# Design review: a minibinder for a bacterial BrnT family toxin

Target, a BrnT family toxin: MFKFEWDDQKAASNLRKHGVSFDEAVSVFGDAMALTFADTDHTEVEDRSRTYGMSNKARLLVVIHTERRNGTRIISARKATRYEKGIYKNG

Starting binder, 64 residues: GNPDGKFTPEQEERLNQYAKAYFYYQRQYFIAKAAGDKEAARKAKAQIRKVSKESSAYEEELLQ

Predicted complex (target, then binder):
């Protein structure tokens, strides 16, 4: 059972600066085709993961997150650049 | 570009360089893991960690 958490002030800043709510960012984790860049052999709490995936608004997002024992903490989220979309489609 | 957060050309280029490094080293990591090459996997993972720290710091800077 995954739970998502975040700092509310960071979420407000992210929405203002990047135009992406953390609620939309959470929807990326429902994308079966999402790509996560993480150290799968390492479980340190402070290691950040990066996930590329389609949101429920049909936008490719880059979500920075950390893994916790009982869920995922969202750190930031933004739209992928055009270059990143190209790599994502070919990867 | 990125219409939601408007990145300058310099910012976008830097984000793109981080993405290039991420995909390159992640591919190297999975190739090494599939081949059972533990030393190559370790080296690739160290590079991913380095890129992750640098890019995360830069992404945090963009939110300031």
């Amino acid at each position: 059972m995954f739970k998502f958490e975040w700092d509310d002030q960071k979420a407000a800043s992210n929405l203002r600066k990047h135009g992406v709510s953390f609620d939309e960012a959470v929807s990326v984790f429902g994308d079966a085709m999402a790509l996560t860049f993480a150290d799968t052999d390492h479980t340190e709490v402070e290691d950040r993961s990066r996930t590329y995936g389609m949101s429920n608004k049909a936008r490719l997002l880059v979500v920075i997150h950390t893994e916790r024992r009982n869920g995922t903490r969202i750190i930031s989220a933004r739209k992928a650049t055009r270059y990143e979309k190209g790599i994502y489609k070919n990867g | 570009g990125n219409p939601d957060g408007k990145f300058t050309p310099e910012q976008e280029e830097r984000l793109n360089q981080y993405a290039k490094a991420y995909f390159y080293y992640q591919r190297q990591y999975f190739i090494a893991k599939a081949a059972g090459d533990k030393e190559a996997a370790r080296k690739a993972k160290a590079q991913i960690r380095k890129v992750s720290k640098e890019s995360s710091a830069y992404e945090e800077e963009l939110l300031q």

The binder lays two helices across a varied site. The target offers a basic patch around Lys10, Lys17 and His18, the strand arginines Arg50 and Arg78, a hydrophobic surface of Phe37, Tyr52, Tyr83 and Ile87, and an acidic loop from Asp39 to Asp47. Nothing here has been measured in a laboratory: all structures and effects on binding are computed predictions.

## Charged helix positions and the N-terminal loop

The first design combines Lys20Met and Glu60Asp. Binder Lys20 rests against target Tyr83, while binder Glu60 forms salt bridges with target Lys10 and Arg48. The pair ranks far worse than the start. No reliable bound structure emerges, so a shorter acid falling out of reach of its partners is only one possible cause.

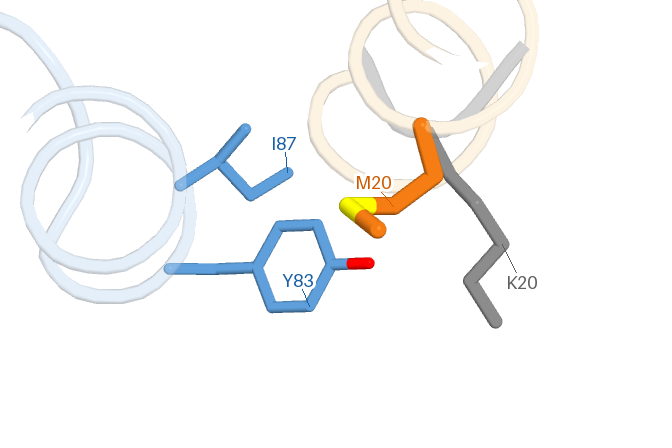
Lys20Met, laid onto the earlier pose near target Tyr83 and Ile87, with the old side chain gray, the new one orange and target residues blue. Dashes in these pictures mark polar contacts in a single prediction; some don't hold up in repeat predictions, and the text doesn't count them.

Asp4Asn and Gly5Asn alter the starting binder's N-terminal loop, which only grazes target Lys17, His18 and Lys79 at these positions. This design comes out ahead in the prediction, and both substitutions are kept. Binder Asn5 lies against target His18 and hydrogen-bonds to the backbone of target Gly19, while binder Asn4 stays peripheral. An amide at position 5 plausibly anchors the loop as glycine cannot, though neither change is tested alone.

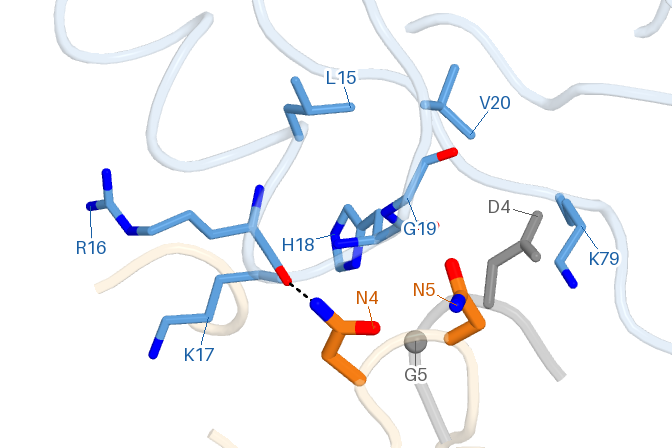
Gly5Asn and Asp4Asn beside target Arg16, Lys17, His18, Gly19 and Lys79.

## The centre of the interface

Ser55Trp replaces a helix 2 serine that hydrogen-bonds to target Arg50. It is predicted to be helpful and joins the best design so far. The indole packs against that arginine, and binder Tyr22 exchanges its own contact with it for hydrogen bonds to target Asp39 and the Ala38 backbone. A broad ring probably covers the long, flat-tipped arginine better than a small hydroxyl does.

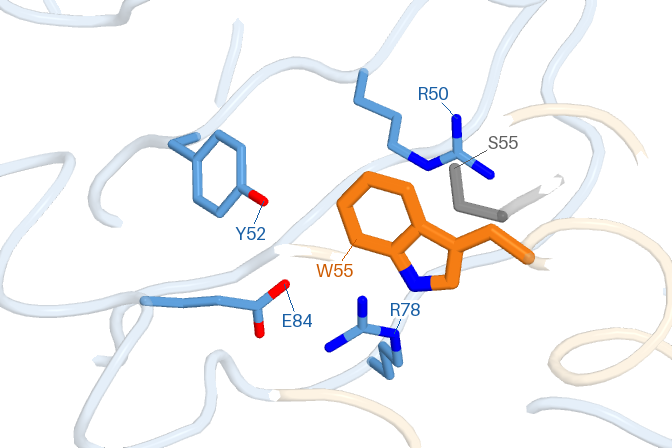
Ser55Trp with target Arg50, Tyr52, Arg78 and Glu84.

In helix 1, Phe23Glu changes a residue nestled against target Phe37, Tyr52 and Ile87. The substitution is predicted to weaken binding greatly, and it is dropped. The binder can no longer be placed with confidence. The likely reason is that glutamate gives up the ring's packing and brings a charge to a surface poorly able to solvate it.

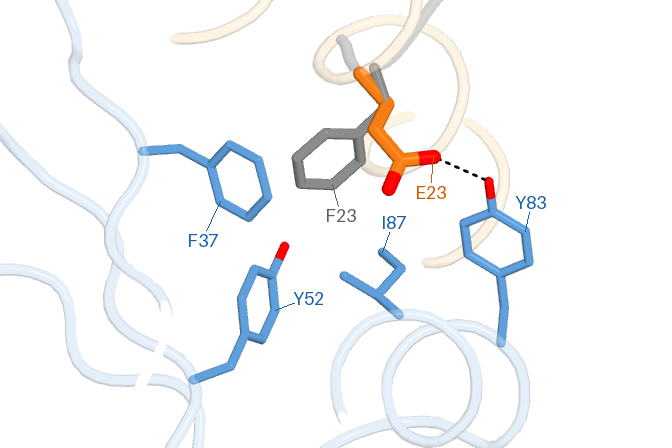
Phe23Glu among target Phe37, Tyr52, Tyr83 and Ile87.

## The acidic loop and contacts along the helices

Lys6Asp comes with Lys45Arg. Binder Lys6 has no lasting partner, whereas binder Lys45 touches target Thr40 and pairs with target Asp41. The result is superior by the score and becomes the best design so far. Binder Asp6 forms a salt bridge with target Lys79. Binder Arg45 keeps the lysine's contacts and adds hydrogen bonds to the target backbone at Ala38 and Asp39, as suits a guanidinium group with several donors. Either change could account for the gain.

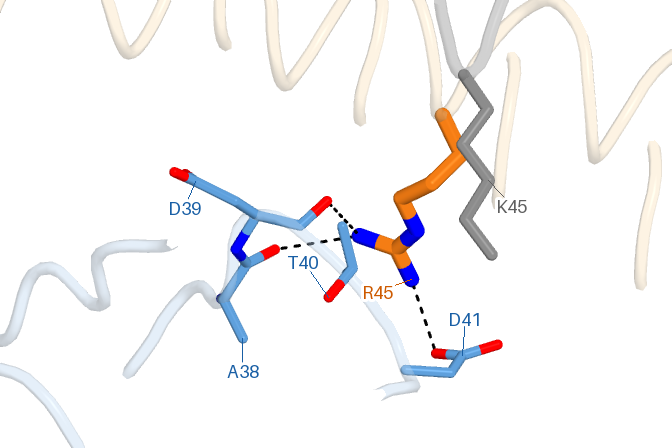
Lys45Arg alongside target Ala38, Asp39, Thr40 and Asp41.

The next design carries Asn16Leu and Ser56Gly. Binder Asn16 hydrogen-bonds to target Thr81 and leans on target Tyr83, and binder Ser56 hydrogen-bonds to target Arg50. It falls far behind the best design so far in the prediction, with no dependable pose. Neither replacement can make a side-chain hydrogen bond, and glycine may also loosen helix 2.

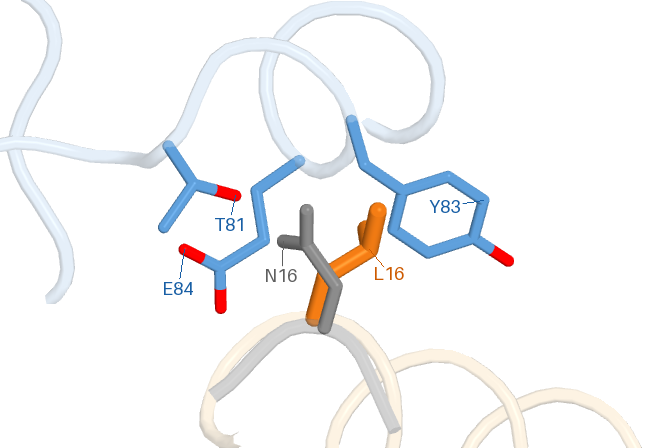
Asn16Leu, laid onto the earlier pose, with target Thr81, Tyr83 and Glu84.

Arg49Pro and Glu59Arg both lie in helix 2. Binder Arg49 touches target Thr40 and forms salt bridges with target Glu44 and Asp47; binder Glu59 pairs with target Arg50 and Arg78 and touches target Ile64. Together the substitutions are predicted to be very harmful, and neither is kept. The bound arrangement is uncertain, but proline could disrupt the helix, and an arginine at 59 would face like charges.

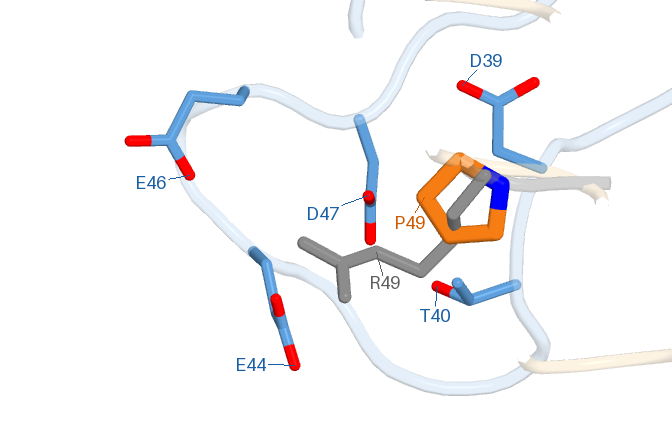
Arg49Pro, laid onto the earlier pose, near target Asp39, Thr40, Glu44, Glu46 and Asp47.

Ile48Val trims a binder side chain lying on target Asp39, while Leu63Phe enlarges one seated among target Lys10, Asn14, Lys17 and His18. This design ranks much worse than the best so far. Valine keeps the Asp39 contact. Phenylalanine reaches target Ser76 but leaves Asn14, and its backbone hydrogen bond moves from target Ser13 to Lys17. The ring may fit this recess poorly, although the valine cannot be cleared of blame.

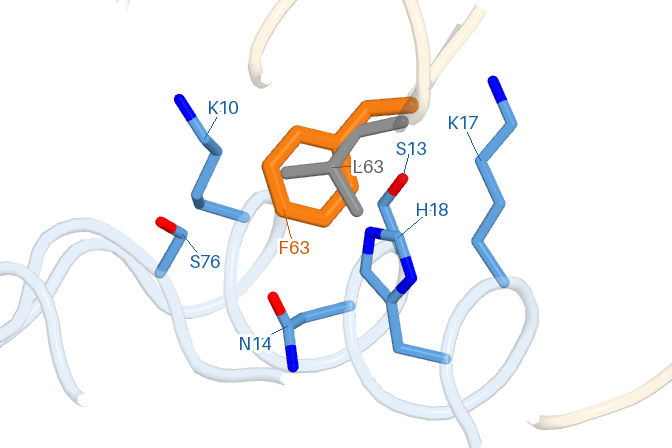
Leu63Phe with target Lys10, Ser13, Asn14, Lys17, His18 and Ser76.

## Around target Arg50, Asp39 and Asp41

Trp55Arg exchanges the binder ring that covers target Arg50 for a positive side chain. It is inferior by the score, so tryptophan stays. The new arginine forms a salt bridge with target Asp39 but sits close to the like charge of target Arg50, and binder Tyr22 loses its hydrogen bond to that aspartate. Repulsion and disturbed neighbours probably outweigh the added ion pair.

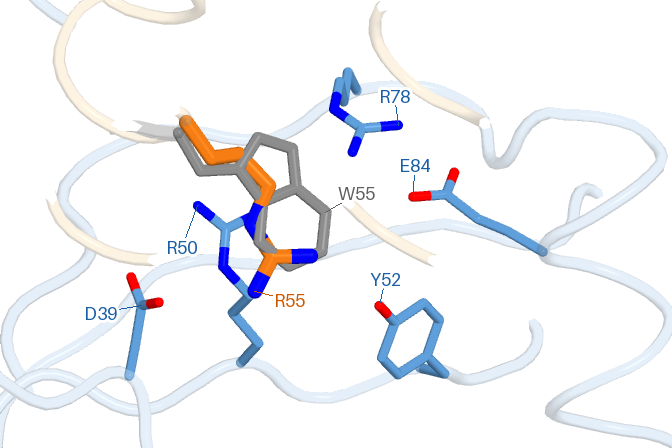
Trp55Arg near target Asp39, Arg50, Tyr52, Arg78 and Glu84.

Tyr29Arg and Leu63Ser act on separate regions: binder Tyr29 hydrogen-bonds to target Asp41, and binder Leu63 fills the recess beside target His18. The combination ranks worse than the best design so far. Binder Arg29 makes a salt bridge with target Asp41, and binder Ser63 hydrogen-bonds to target Lys10, but the leucine's packing is gone. The new polar contacts may be too little to repay that loss.

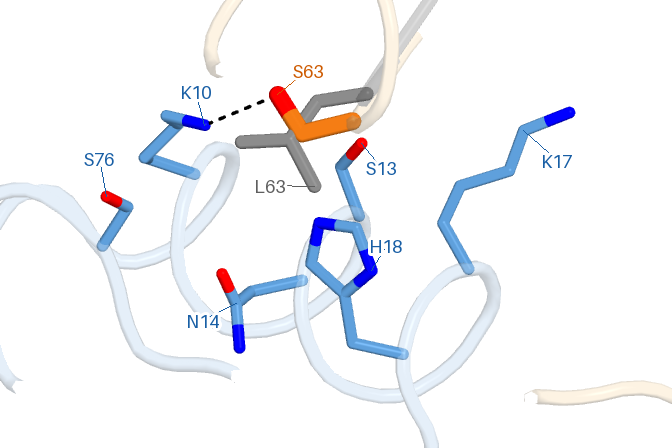
Leu63Ser with target Lys10, Ser13, Asn14, Lys17 and His18.

Another design pairs Tyr22Glu with Arg45Thr. Binder Tyr22 lies on target Phe37 and hydrogen-bonds to its backbone and to target Asp39, while binder Arg45 engages the target from Ala38 to Asp41. Predicted binding is much weaker, and the pair is set aside. Both new residues merely brush the target. Threonine probably lacks the reach, and glutamate trades aromatic packing for a negative charge near an acidic loop.

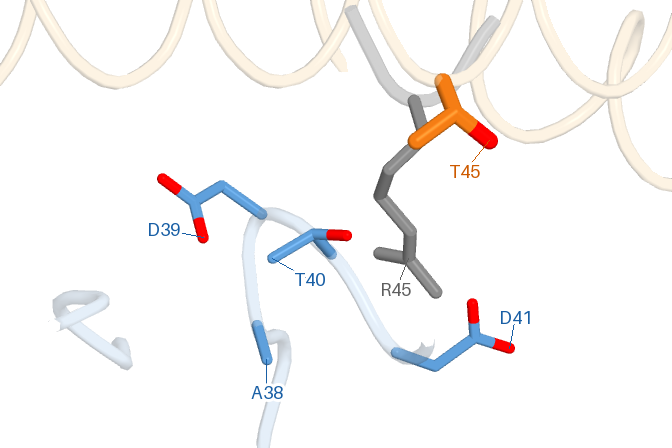
Arg45Thr beside target Ala38, Asp39, Thr40 and Asp41.

Arg45Lys and Trp55Asn change that same loop-binding arginine and the binder tryptophan on target Arg50. By the score, this design is far inferior to the best so far. Lysine still hydrogen-bonds to the target's Ala38 backbone, but lacks the bond to the Asp39 backbone and the Asp41 salt bridge. Asparagine still touches target Arg50, with less surface to offer. Thinner contact at both positions is a plausible explanation.

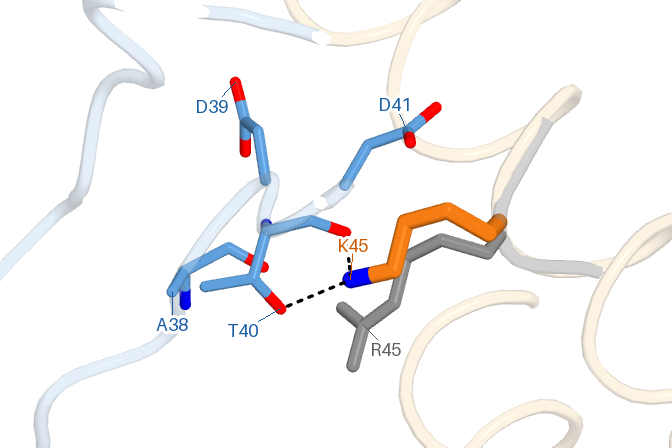
Arg45Lys with target Ala38, Asp39, Thr40 and Asp41.

## The C-terminus and helix 2

Leu62Asn and Gln64Glu sit at the binder's tail, where Leu62 skims target Lys17 and His18, and binder Gln64 makes a backbone hydrogen bond to that lysine. The design comes out far behind in the prediction and is not kept. Binder Asn62 has no stable partner, binder Glu64 hardly reaches target Lys17, and binder Phe7 comes off target His18. These modest shifts do not fully explain so large a drop; asparagine may fray the helix end.

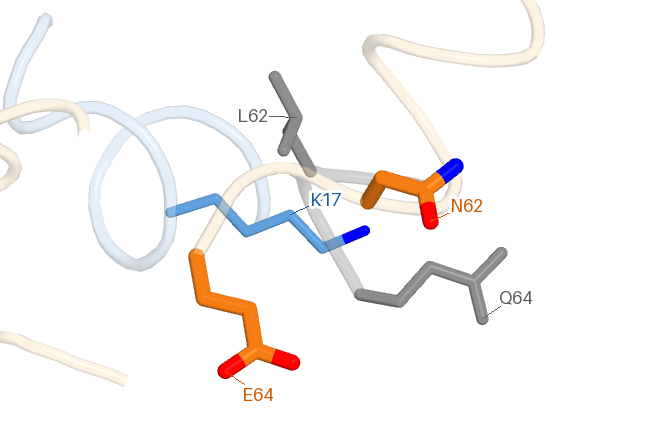
Gln64Glu and Leu62Asn near target Lys17, with the old binder laid onto the new pose.

Arg45Lys returns with Leu62Thr, again replacing the binder arginine on the target's acidic loop and the leucine at the edge of its basic patch. This pairing ranks far worse than the best design so far. Here the lysine keeps the salt bridge to target Asp41 but makes neither backbone hydrogen bond. Threonine finds no lasting contact, and neighbouring binder Leu63 slips off target Lys10 and Asn14. Binder Leu62 may help position that neighbour, but its effect cannot be separated from the change at 45.

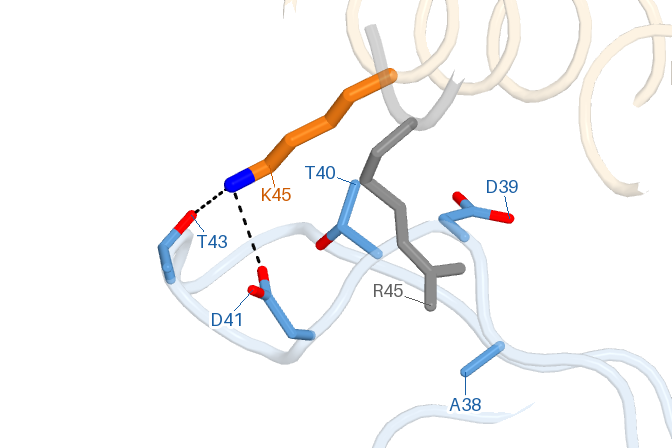
Arg45Lys near target Ala38, Asp39, Thr40, Asp41 and Thr43.

Ile48Lys and Glu59Trp replace the binder isoleucine on target Asp39 and the binder glutamate that bridges target Arg50 and Arg78. The two are predicted to be severely harmful and are discarded. No trustworthy pose is available to inspect. Both designs that remove the acid at 59 end this way, suggesting that its charge matters, though each carries a second substitution.

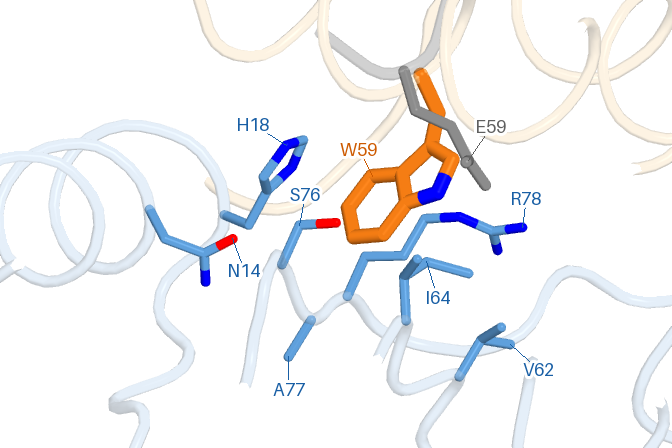
Glu59Trp with target Asn14, His18, Val62, Ile64, Ser76 and Arg78.

Ile48Tyr revisits the position on target Asp39, and Glu60Ile replaces the binder's salt-bridge partner for target Lys10. Against the best design so far, the result is greatly inferior by the score. Tyrosine adds a hydrogen bond to target Asp39, while isoleucine only grazes target Arg48. Losing the ion pair may be costly, and the tyrosine may compete with binder Tyr22, whose bond to the same aspartate disappears.

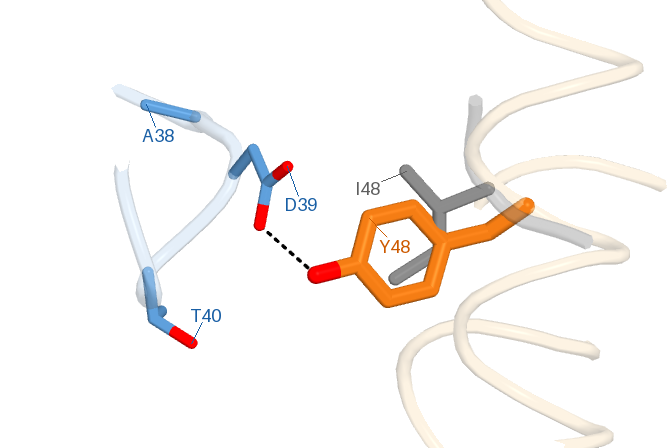
Ile48Tyr beside target Ala38, Asp39 and Thr40.

## Helix 1 beside target Thr81 and Tyr83

Leu15Thr and Ala19His are one helical turn apart. Binder Leu15 rests on target Arg78 and Thr81, and binder Ala19 on target Tyr83. The design ranks far worse than the best so far, and its placement on the target is unresolved. Threonine offers less nonpolar surface and suits helices less well, while histidine may crowd a close approach; either could be responsible.

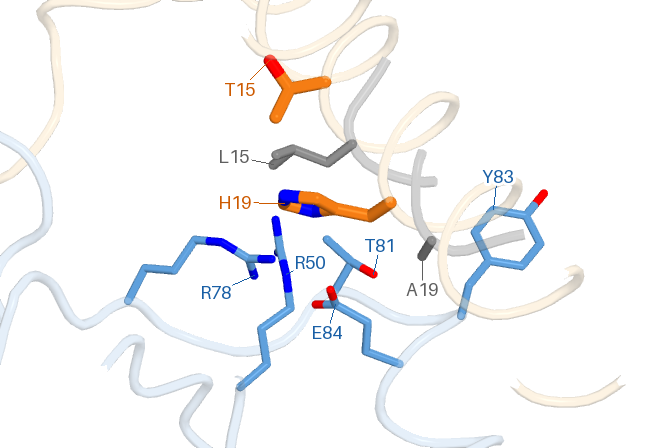
Ala19His and Leu15Thr with target Arg50, Arg78, Thr81, Tyr83 and Glu84.

## The whole interface

The best design overall carries Asp4Asn, Gly5Asn, Lys6Asp, Lys45Arg and Ser55Trp. It ranks far better than the start, and its interface is predicted with confidence.

Final binder: GNPNNDFTPEQEERLNQYAKAYFYYQRQYFIAKAAGDKEAARKARAQIRKVSKEWSAYEEELLQ

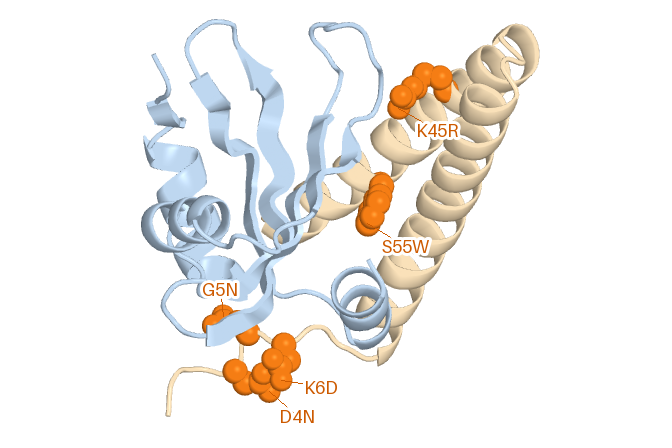
The final complex, with the target pale blue, the binder pale orange and side chains that differ from the start as orange spheres.

The predictions favor an aromatic centre flanked by complementary charges. The clearest evidence comes from single substitutions: phenylalanine is strongly preferred to glutamate at binder position 23, against target Phe37, Tyr52 and Ile87, and tryptophan is preferred to serine or arginine at 55, over target Arg50.

The remaining preferences rest on paired changes and are less certain. Toward the target's acidic loop, the predictions favor hydrogen-bond donors and long positive side chains, supplied by binder Tyr22, Tyr29, Arg45 and Arg49. Toward its basic residues they favor acids: binder Glu59 for target Arg50 and Arg78, binder Glu60 for target Lys10, and binder Asp6 for target Lys79. The best-ranked binder also has amides at 5 and 16, leucines at 15, 62 and 63, and a small alanine at 19.

The same predictions argue against charge on the hydrophobic surface, positive residues beside target Arg50, proline or glycine within helix 2, and shortened side chains at the salt bridges. A new polar contact is not enough by itself, since several designs gain one and still rank worse.